# Designing a nanobody against RadC

The target is the DNA repair protein RadC from Alphaproteobacteria.

Target sequence: MLAYVRGALAHEPREQFRVLYLDKRNILMREEHRADGTVDHAPVYVREVVRRALELSASAMILVHNHPSGDPTPSRADIEMTRRVIEAARVFDIQVHDHVVVGREGEQSFRALGLI

Starting nanobody, numbered sequentially along the chain: EVQLLESGGGLVQPGGSLRLSCAASGFTSHGYSLSWVRQAPGKGPEWVSGISWLFGSLYYADSVKGRFTISRDNSKNTLYLQMNSLRAEDTAVYYCARSKSLIPGPVDEFDYRGQGTLVTVSS

Here is the predicted structure of the unmutated complex.
């Protein structure tokens, strides 16, 4: 199953950011593209990520994006953006379970790295 | 037809190791998580470890952290549980179970469960 996500994103030539919105039982409600960026950068608007969670009445989310370089190592920008999403979501009691970075060389979970 | 088939159980001394396998067939859904759940004689089921199949994120109950390692082989659609430093309290029937929850945990509702494999830890 992780191969499905890697297959969908790992070979993308541009950085794509997706959010999986989950209900209180952590069942997937919706998968949405939140940003398509240039080869080097995809801006993520924290306000829009959280606004959509509220519209869907989601209780939780999982963040996913790819690195076109193939290296799944989180960047400083990825870490900062994720922290901001967690802070904003917490105000509304919305859990951010994980952020997974996908590349051709593999994937990295923020939770596994201790970043969440 | 969804099938979950556990294997690898047996009798082992305290401090020993075993590796359990769960062969999954009949589904290719990326919307599931898989877990190991155990049930000791006379006790209720206890969630042990799980994997979010879509993302490969790994989760452990506090009682097994540092001793057990969950893993998978996507090419064989197989889930593994490497159990090290086994203790008498790990004696149980170990089940592989599937949930529609993307984040596995102790409160999951499982829609399929295997028949289990017995692990006995005794000197």
């Amino acid at each position: 199953m992780l191969a499905y996500v890697r297959g969908a994103l790992a070979h993308e030539p541009r950085e794509q950011f997706r959010v999986l919105y989950l209900d209180k039982r952590n069942i997937l409600m919706r998968e949405e593209h939140r940003a398509d960026g240039t080869v080097d950068h995809a801006p993520v608007y924290v306000r829009e990520v959280v606004r959509r969670a509220l519209e869907l009445s989601a209780s939780a989310m999982i963040l996913v994006h790819n690195h076109p370089s193939g290296d799944p190592t989180p960047s400083r920008a990825d870490i900062e953006m994720t922290r901001r999403v967690i802070e904003a979501a917490r105000v509304f009691d919305i859990q951010v379970h994980d952020h997974v970075v996908v590349g051709r060389e593999g994937e990295q979970s923020f939770r596994a790295l201790g970043l969440i | 037809e969804v099938q979950l088939l556990e294997s690898g159980g047996g009798l082992v001394q305290p401090g020993g190791s075993l590796r359990l396998s769960c062969a999954a067939s009949g589904f290719t859904s990326h919307g599931y998580s898989l877990s190991w759940v155990r049930q000791a004689p006379g006790k209720g089921p206890e969630w042990v470890s799980g994997i979010s199949w879509l993302f490969g994120s790994l989760y452990y109950a506090d009682s097994v952290k540092g001793r057990f390692t969950i893993s998978r082989d996507n090419s064989k659609n197989t889930l593994y549980l490497q159990m090290n430093s086994l203790r008498a309290e790990d004696t149980a029937v170990y089940y592989c179970a599937r949930s529609k929850s993307l984040i596995p945990g102790p409160v999951d509702e499982f829609d399929y469960r295997g028949q289990g494999t017995l692990v006995t830890v005794s000197s």

All structures and binding outcomes here are computed predictions, with no measurements behind them.

## Step 1

Problem: In the binder's CDR1, Ser29 has no lasting contact and His30 rests on target Met1. Would Ser29Val+His30Val make the complex more or less stable?

Solution: Less stable, by prediction, so the start remains the current lead. No reliable binding pose emerges to explain why.

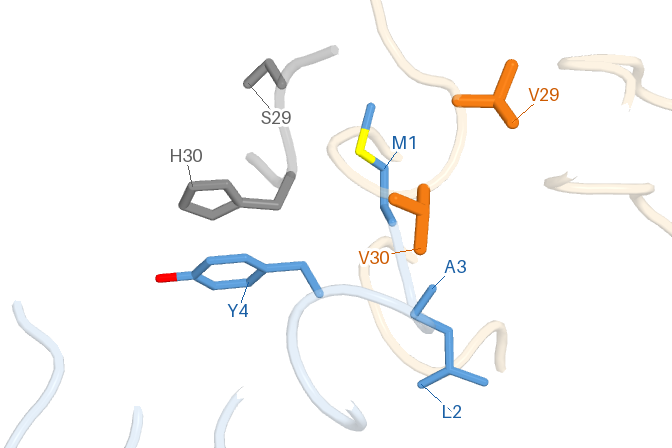
Ser29Val+His30Val overlaid on the earlier pose near target Met1 and Tyr4, with old side chains gray, new ones orange and target residues blue. These views use one predicted model apiece and draw its polar contacts as dashes; the text follows the consensus of the predictions, so the two can differ.

## Step 2

Problem: Neither Gly31 in CDR1 nor Val107 in CDR3 steadily touches the target. What's the verdict on Gly31Phe+Val107Asp?

Solution: Favourable: predicted binding improves, making this the current lead. Phe31 meets target Tyr4 and Leu28, and binder Leu54 also reaches Tyr4. Asp107 finds no steady partner, so the ring's nonpolar packing may explain the gain, though neither change is isolated.

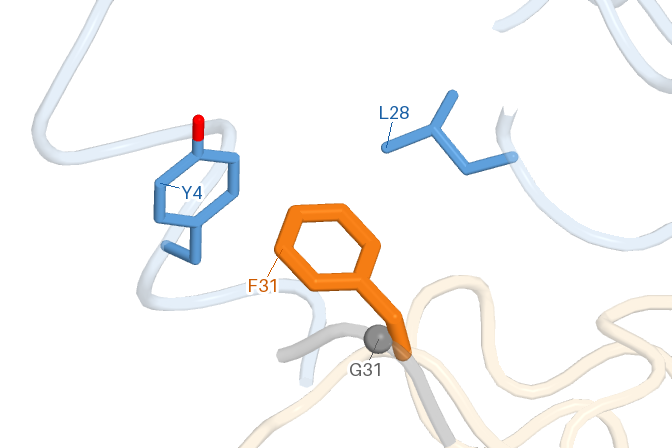
Gly31Phe beside target Tyr4 and Leu28.

## Step 3

Problem: Trp53 in CDR2 shares a backbone hydrogen bond with target Met1. Leu102 in CDR3 shares one with target Asn26 and touches Leu22. How does Trp53Tyr+Leu102Ser affect the thermodynamic favourability of binding?

Solution: It is predicted to fall sharply, and the lead stays. The pose becomes uncertain; both smaller side chains may give up useful packing.

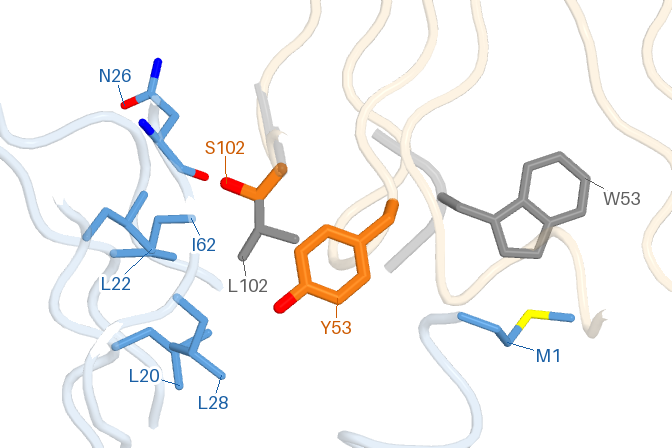
Trp53Tyr+Leu102Ser overlaid on the earlier pose near target Met1, Leu22 and Asn26.

## Step 4

Problem: Binder Phe31 lies against target Tyr4 and Leu28. Would Phe31Met make the complex more or less stable?

Solution: About equally stable in the model, so Phe31 stays. Methionine reaches the same partners, suggesting that nonpolar bulk matters more than aromaticity.

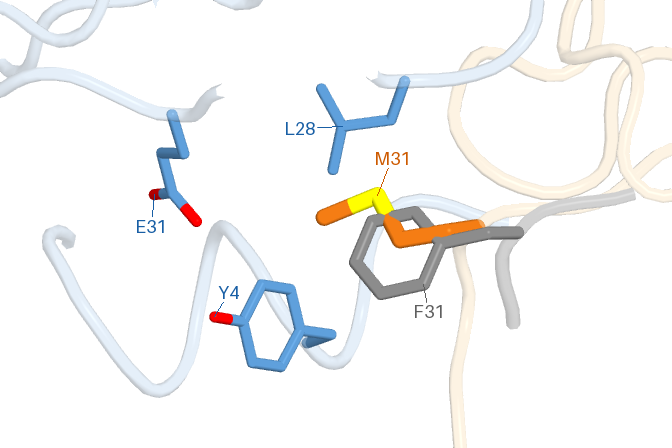
Phe31Met beside target Tyr4, Leu28 and Glu31.

## Step 5

Problem: Tyr59 in CDR2 touches target Arg111, and Lys100 in CDR3 touches target Ile27. What's the verdict on Tyr59Glu+Lys100Ser?

Solution: Neutral. Predicted binding hardly moves, and the lead stays. Glu59 only grazes Arg111 while Ser100 still meets Ile27, so neither original side chain seems essential.

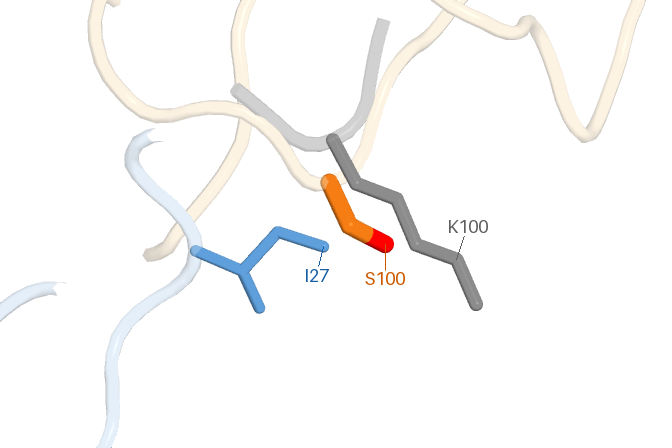
Lys100Ser beside target Ile27.

## Step 6

Problem: Binder Leu102 contacts target Leu22 and bonds to the Asn26 backbone. How does Leu102Asp affect the favourability of binding?

Solution: It drops steeply in the prediction, so leucine stays. No dependable pose remains, probably because placing a carboxylate against a nonpolar surface costs it its hydration.

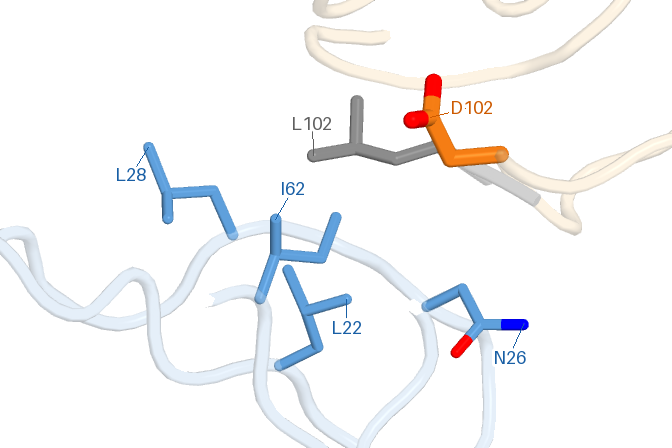
Leu102Asp among target Leu22, Asn26, Leu28 and Ile62.

## Step 7

Problem: Leu58 in CDR2 lacks a steady partner, while Ser101 in CDR3 hydrogen-bonds to target Arg25's backbone. Would Leu58Glu+Ser101Arg make the complex more or less stable?

Solution: Less stable, as modelled, and the lead stays. Glu58 remains unengaged. Arg101 touches target Arg25 and Ile27, but trades the hydrogen bond for neighbouring positive charges, a plausible penalty. Binder Leu54 and Phe55 also lose target Val5 and Val100, respectively.

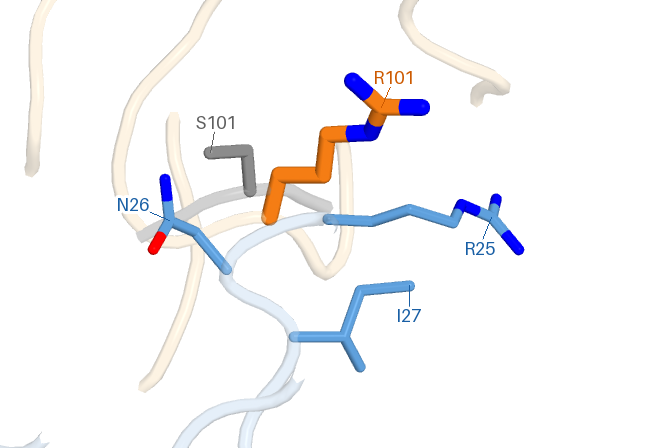
Ser101Arg beside target Arg25, Asn26 and Ile27.

## Step 8

Problem: In CDR2, Leu54 touches target Met1, Tyr4 and Val5 and bonds to Leu2's backbone, while Phe55 covers target Leu2, Leu20, Ile62 and Val100. Binder Leu102 meets target Leu22 and Asn26. What's the verdict on Leu54Tyr+Phe55Asp+Leu102Glu?

Solution: Unfavourable, with far weaker predicted binding, so the lead stays. The variant has no clear placement, probably because the new acids face hydrophobic surfaces.

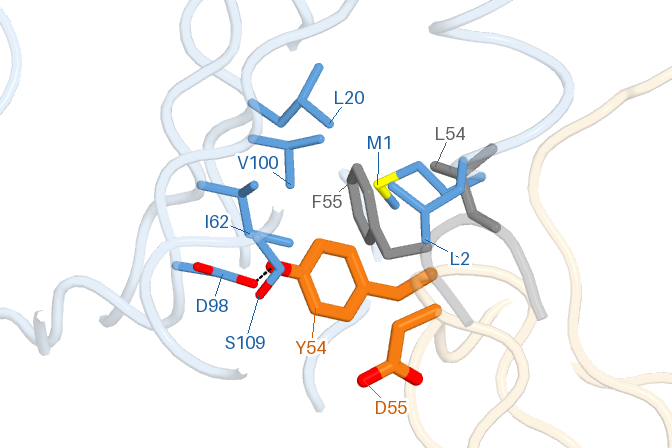
Leu54Tyr+Phe55Asp near target Leu2, Leu20, Ile62 and Val100.

## Step 9

Problem: Binder Leu54 lies along the target's N-terminus, Ser101 bonds to target Arg25, and Ile103 in CDR3 touches target Asn26 and His97. How does Leu54Lys+Ser101Gly+Ile103Leu affect the favourability of binding?

Solution: It is computed to fall greatly, and the lead stays. The pose is unresolved. Lysine may suit the nonpolar site poorly, and glycine may loosen CDR3.

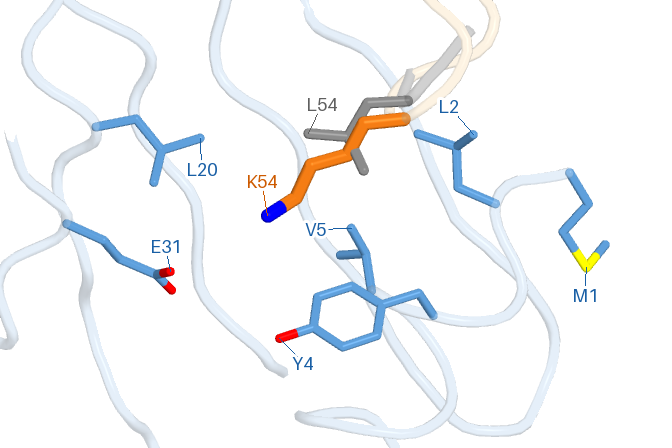
Leu54Lys near target Met1, Leu2, Tyr4 and Val5.

## Step 10

Problem: In CDR3, Ile103 touches target Asn26 and His97, and Glu109 forms a salt bridge with target Arg25. Would Ile103Tyr+Glu109Arg make the complex more or less stable?

Solution: More stable by prediction, and this becomes the current lead. Tyr103 additionally reaches target Ile62. Arg109 rests against Arg25 despite their like charges, and binder Phe55 loses target Leu20. The ring's extra packing may outweigh any costs.

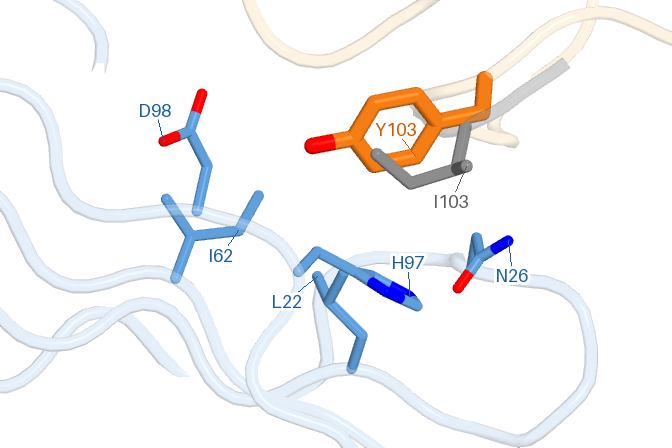
Ile103Tyr beside target Asn26, Ile62 and His97.

## Step 11

Problem: Binder His30 now touches target Met1 and Tyr4, Leu54 touches target Met1, and Lys100 touches target Ile27. What's the verdict on His30Trp+Leu54Lys+Lys100Ile?

Solution: Unfavourable, with much weaker binding expected, so the lead stays. No trustworthy pose appears. Charge at position 54 is again a suspect, as is tryptophan's bulk.

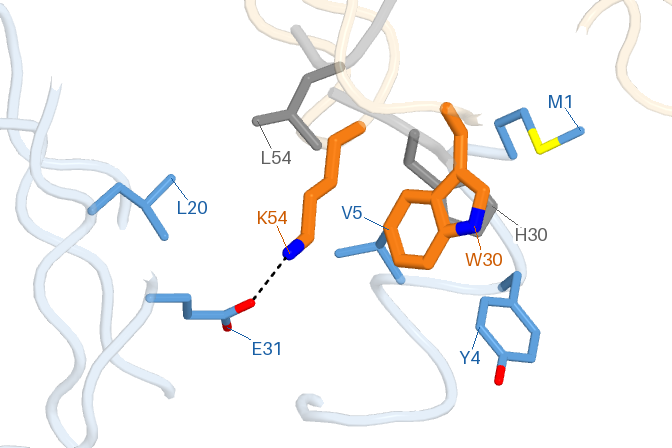
His30Trp+Leu54Lys near target Met1, Tyr4 and Val5.

## Step 12

Problem: Binder His30 contacts target Met1 and Tyr4, Trp53 skims target Met1 and Leu2, and Phe55 meets target Ile62. Would His30Asn+Trp53Ile+Phe55Tyr make the complex more or less stable?

Solution: Far less stable in the model, and the lead stays. Without a settled pose the cause is unclear, though burying tyrosine's hydroxyl or losing tryptophan's support of the loop could contribute.

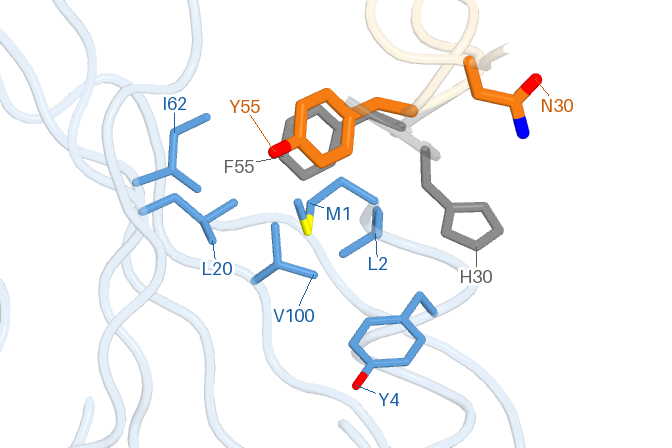
His30Asn+Phe55Tyr near target Met1, Tyr4 and Ile62.

## Step 13

Problem: Binder Arg109 sits against the similarly charged target Arg25. How does Arg109Asp affect the favourability of binding?

Solution: It is predicted to be essentially unaffected, so Arg109 stays. Aspartate restores a salt bridge, but the attraction may merely repay lost packing and hydration.

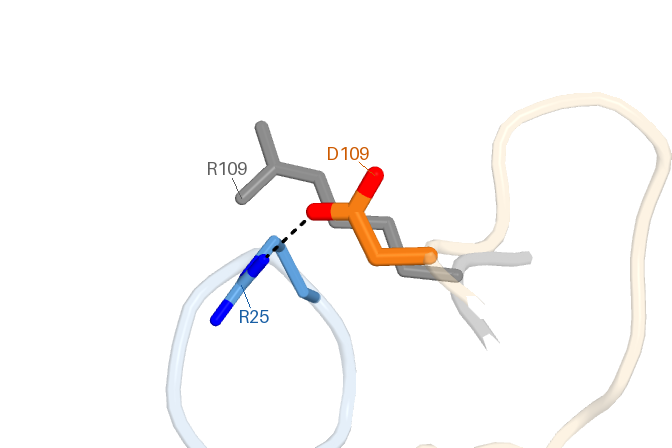
Arg109Asp beside target Arg25.

## Step 14

Problem: Binder Leu102 still touches target Leu22 and bonds to Asn26's backbone. What's the verdict on Leu102Gln?

Solution: Unfavourable: predicted binding is far weaker, and leucine stays. No convincing pose survives. Glutamine is uncharged, so polarity alone seems costly here.

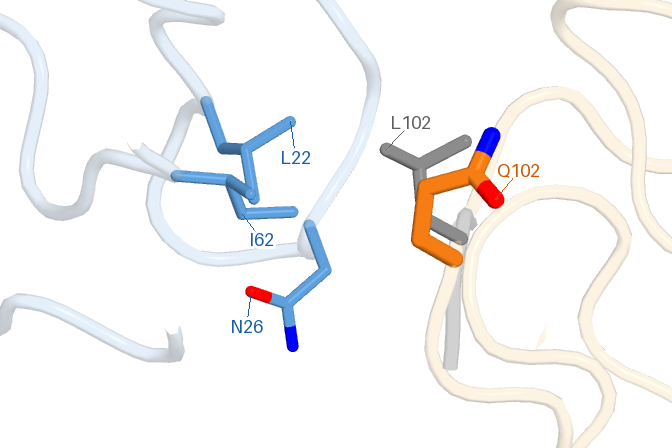
Leu102Gln beside target Leu22, Asn26 and Ile62.

## Step 15

Problem: Binder Phe55 leans on target Ile62. Would Phe55Leu make the complex more or less stable?

Solution: More stable, as computed, giving a new current lead. Leu55 keeps Ile62 and adds target Leu2, suggesting that a smaller, branched side chain fits this hydrophobic patch better.

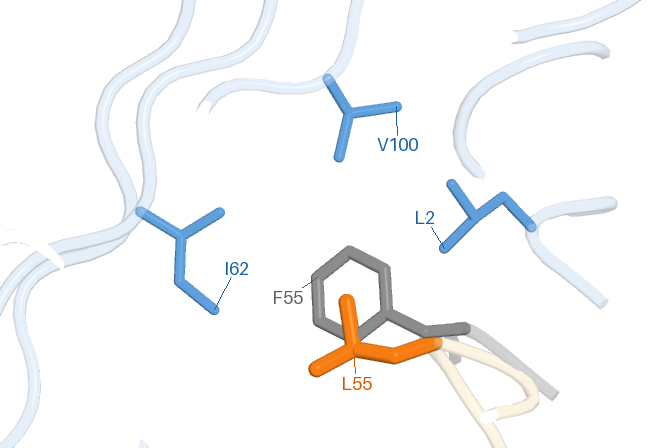
Phe55Leu among target Leu2, Ile62 and Val100.

## Step 16

Problem: Binder His30 and Leu54 both touch target Tyr4, while Tyr103 meets target Asn26, Ile62 and His97. How does His30Asp+Leu54Phe+Tyr103Leu affect the favourability of binding?

Solution: It goes up in the prediction, making this the current lead. Asp30 touches target Met1 and hydrogen-bonds to the backbone of Ala3 and Tyr4, near a helix start, where carboxylates often fit well. Phe54 reaches target Val5, Leu20 and Ile62. These gains may together outweigh Leu103 losing target Ile62 and Leu102 losing target Leu22.

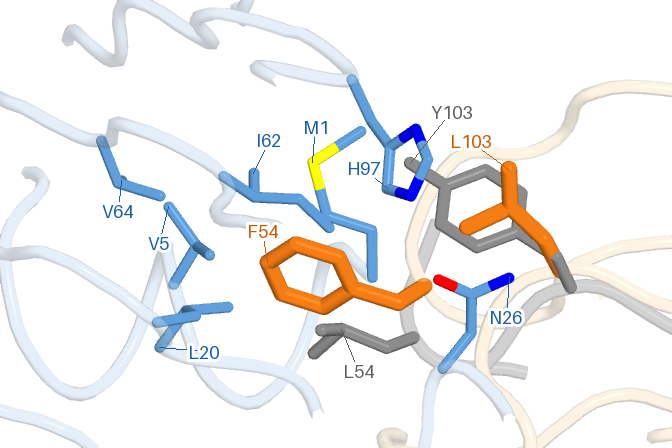
Leu54Phe+Tyr103Leu near target Val5, Leu20, Asn26, Ile62 and His97.

## Step 17

Problem: Binder Asp30 bonds to the backbone of target Ala3 and Tyr4, and Leu103 touches target Asn26 and His97. What's the verdict on Asp30Asn+Leu103Pro?

Solution: Unfavourable, with far weaker modelled binding, so the lead stays. The pose is uncertain. Proline may distort the backbone beside binder Leu102, and asparagine may suit the helix start less well.

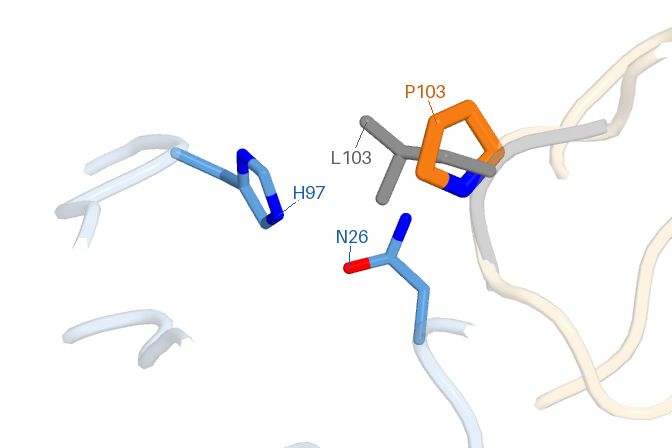
Leu103Pro overlaid on the earlier pose near target Asn26 and His97.

## What the predictions favour

The best design comes from step 16: EVQLLESGGGLVQPGGSLRLSCAASGFTSDFYSLSWVRQAPGKGPEWVSGISWFLGSLYYADSVKGRFTISRDNSKNTLYLQMNSLRAEDTAVYYCARSKSLLPGPDDRFDYRGQGTLVTVSS

It carries His30Asp+Gly31Phe+Leu54Phe+Phe55Leu+Ile103Leu+Val107Asp+Glu109Arg. Its predicted binding is far better than the start's, with moderate confidence in the modelled interface.

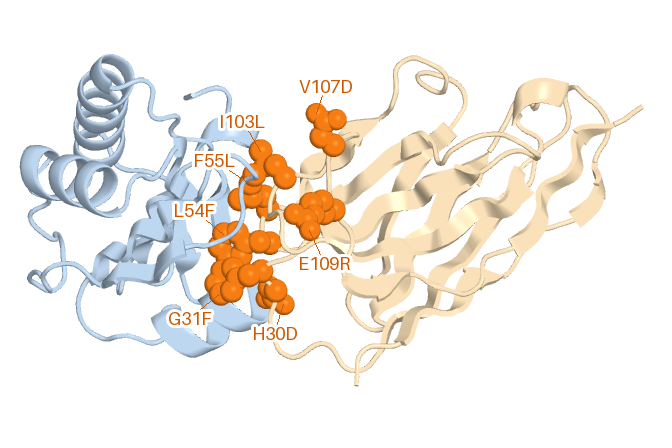
The final complex, with the target pale blue, the binder pale orange and side chains that differ from the start as orange spheres.

The predictions favour nonpolar side chains over the target surface formed by Tyr4, Val5, Leu20, Leu28 and Ile62: phenylalanine or methionine at binder position 31, phenylalanine or leucine at 54, and leucine at 55. Aspartate at 30 appears to suit the nearby helix backbone, though it is never tested alone.

In CDR3, they favour Ser101 and Leu102, which hydrogen-bond to the backbone of target Arg25 and Asn26, with leucine, isoleucine or tyrosine at 103. Binder positions 59, 100 and 109 look more tolerant, and a salt bridge from 109 brings no clear predicted gain.

The clearest thing to avoid is a polar or charged residue at binder position 102. Charges at 54 or 55, replacements for Trp53, arginine at 101 and proline at 103 also look unfavourable, although that evidence comes only from combined changes.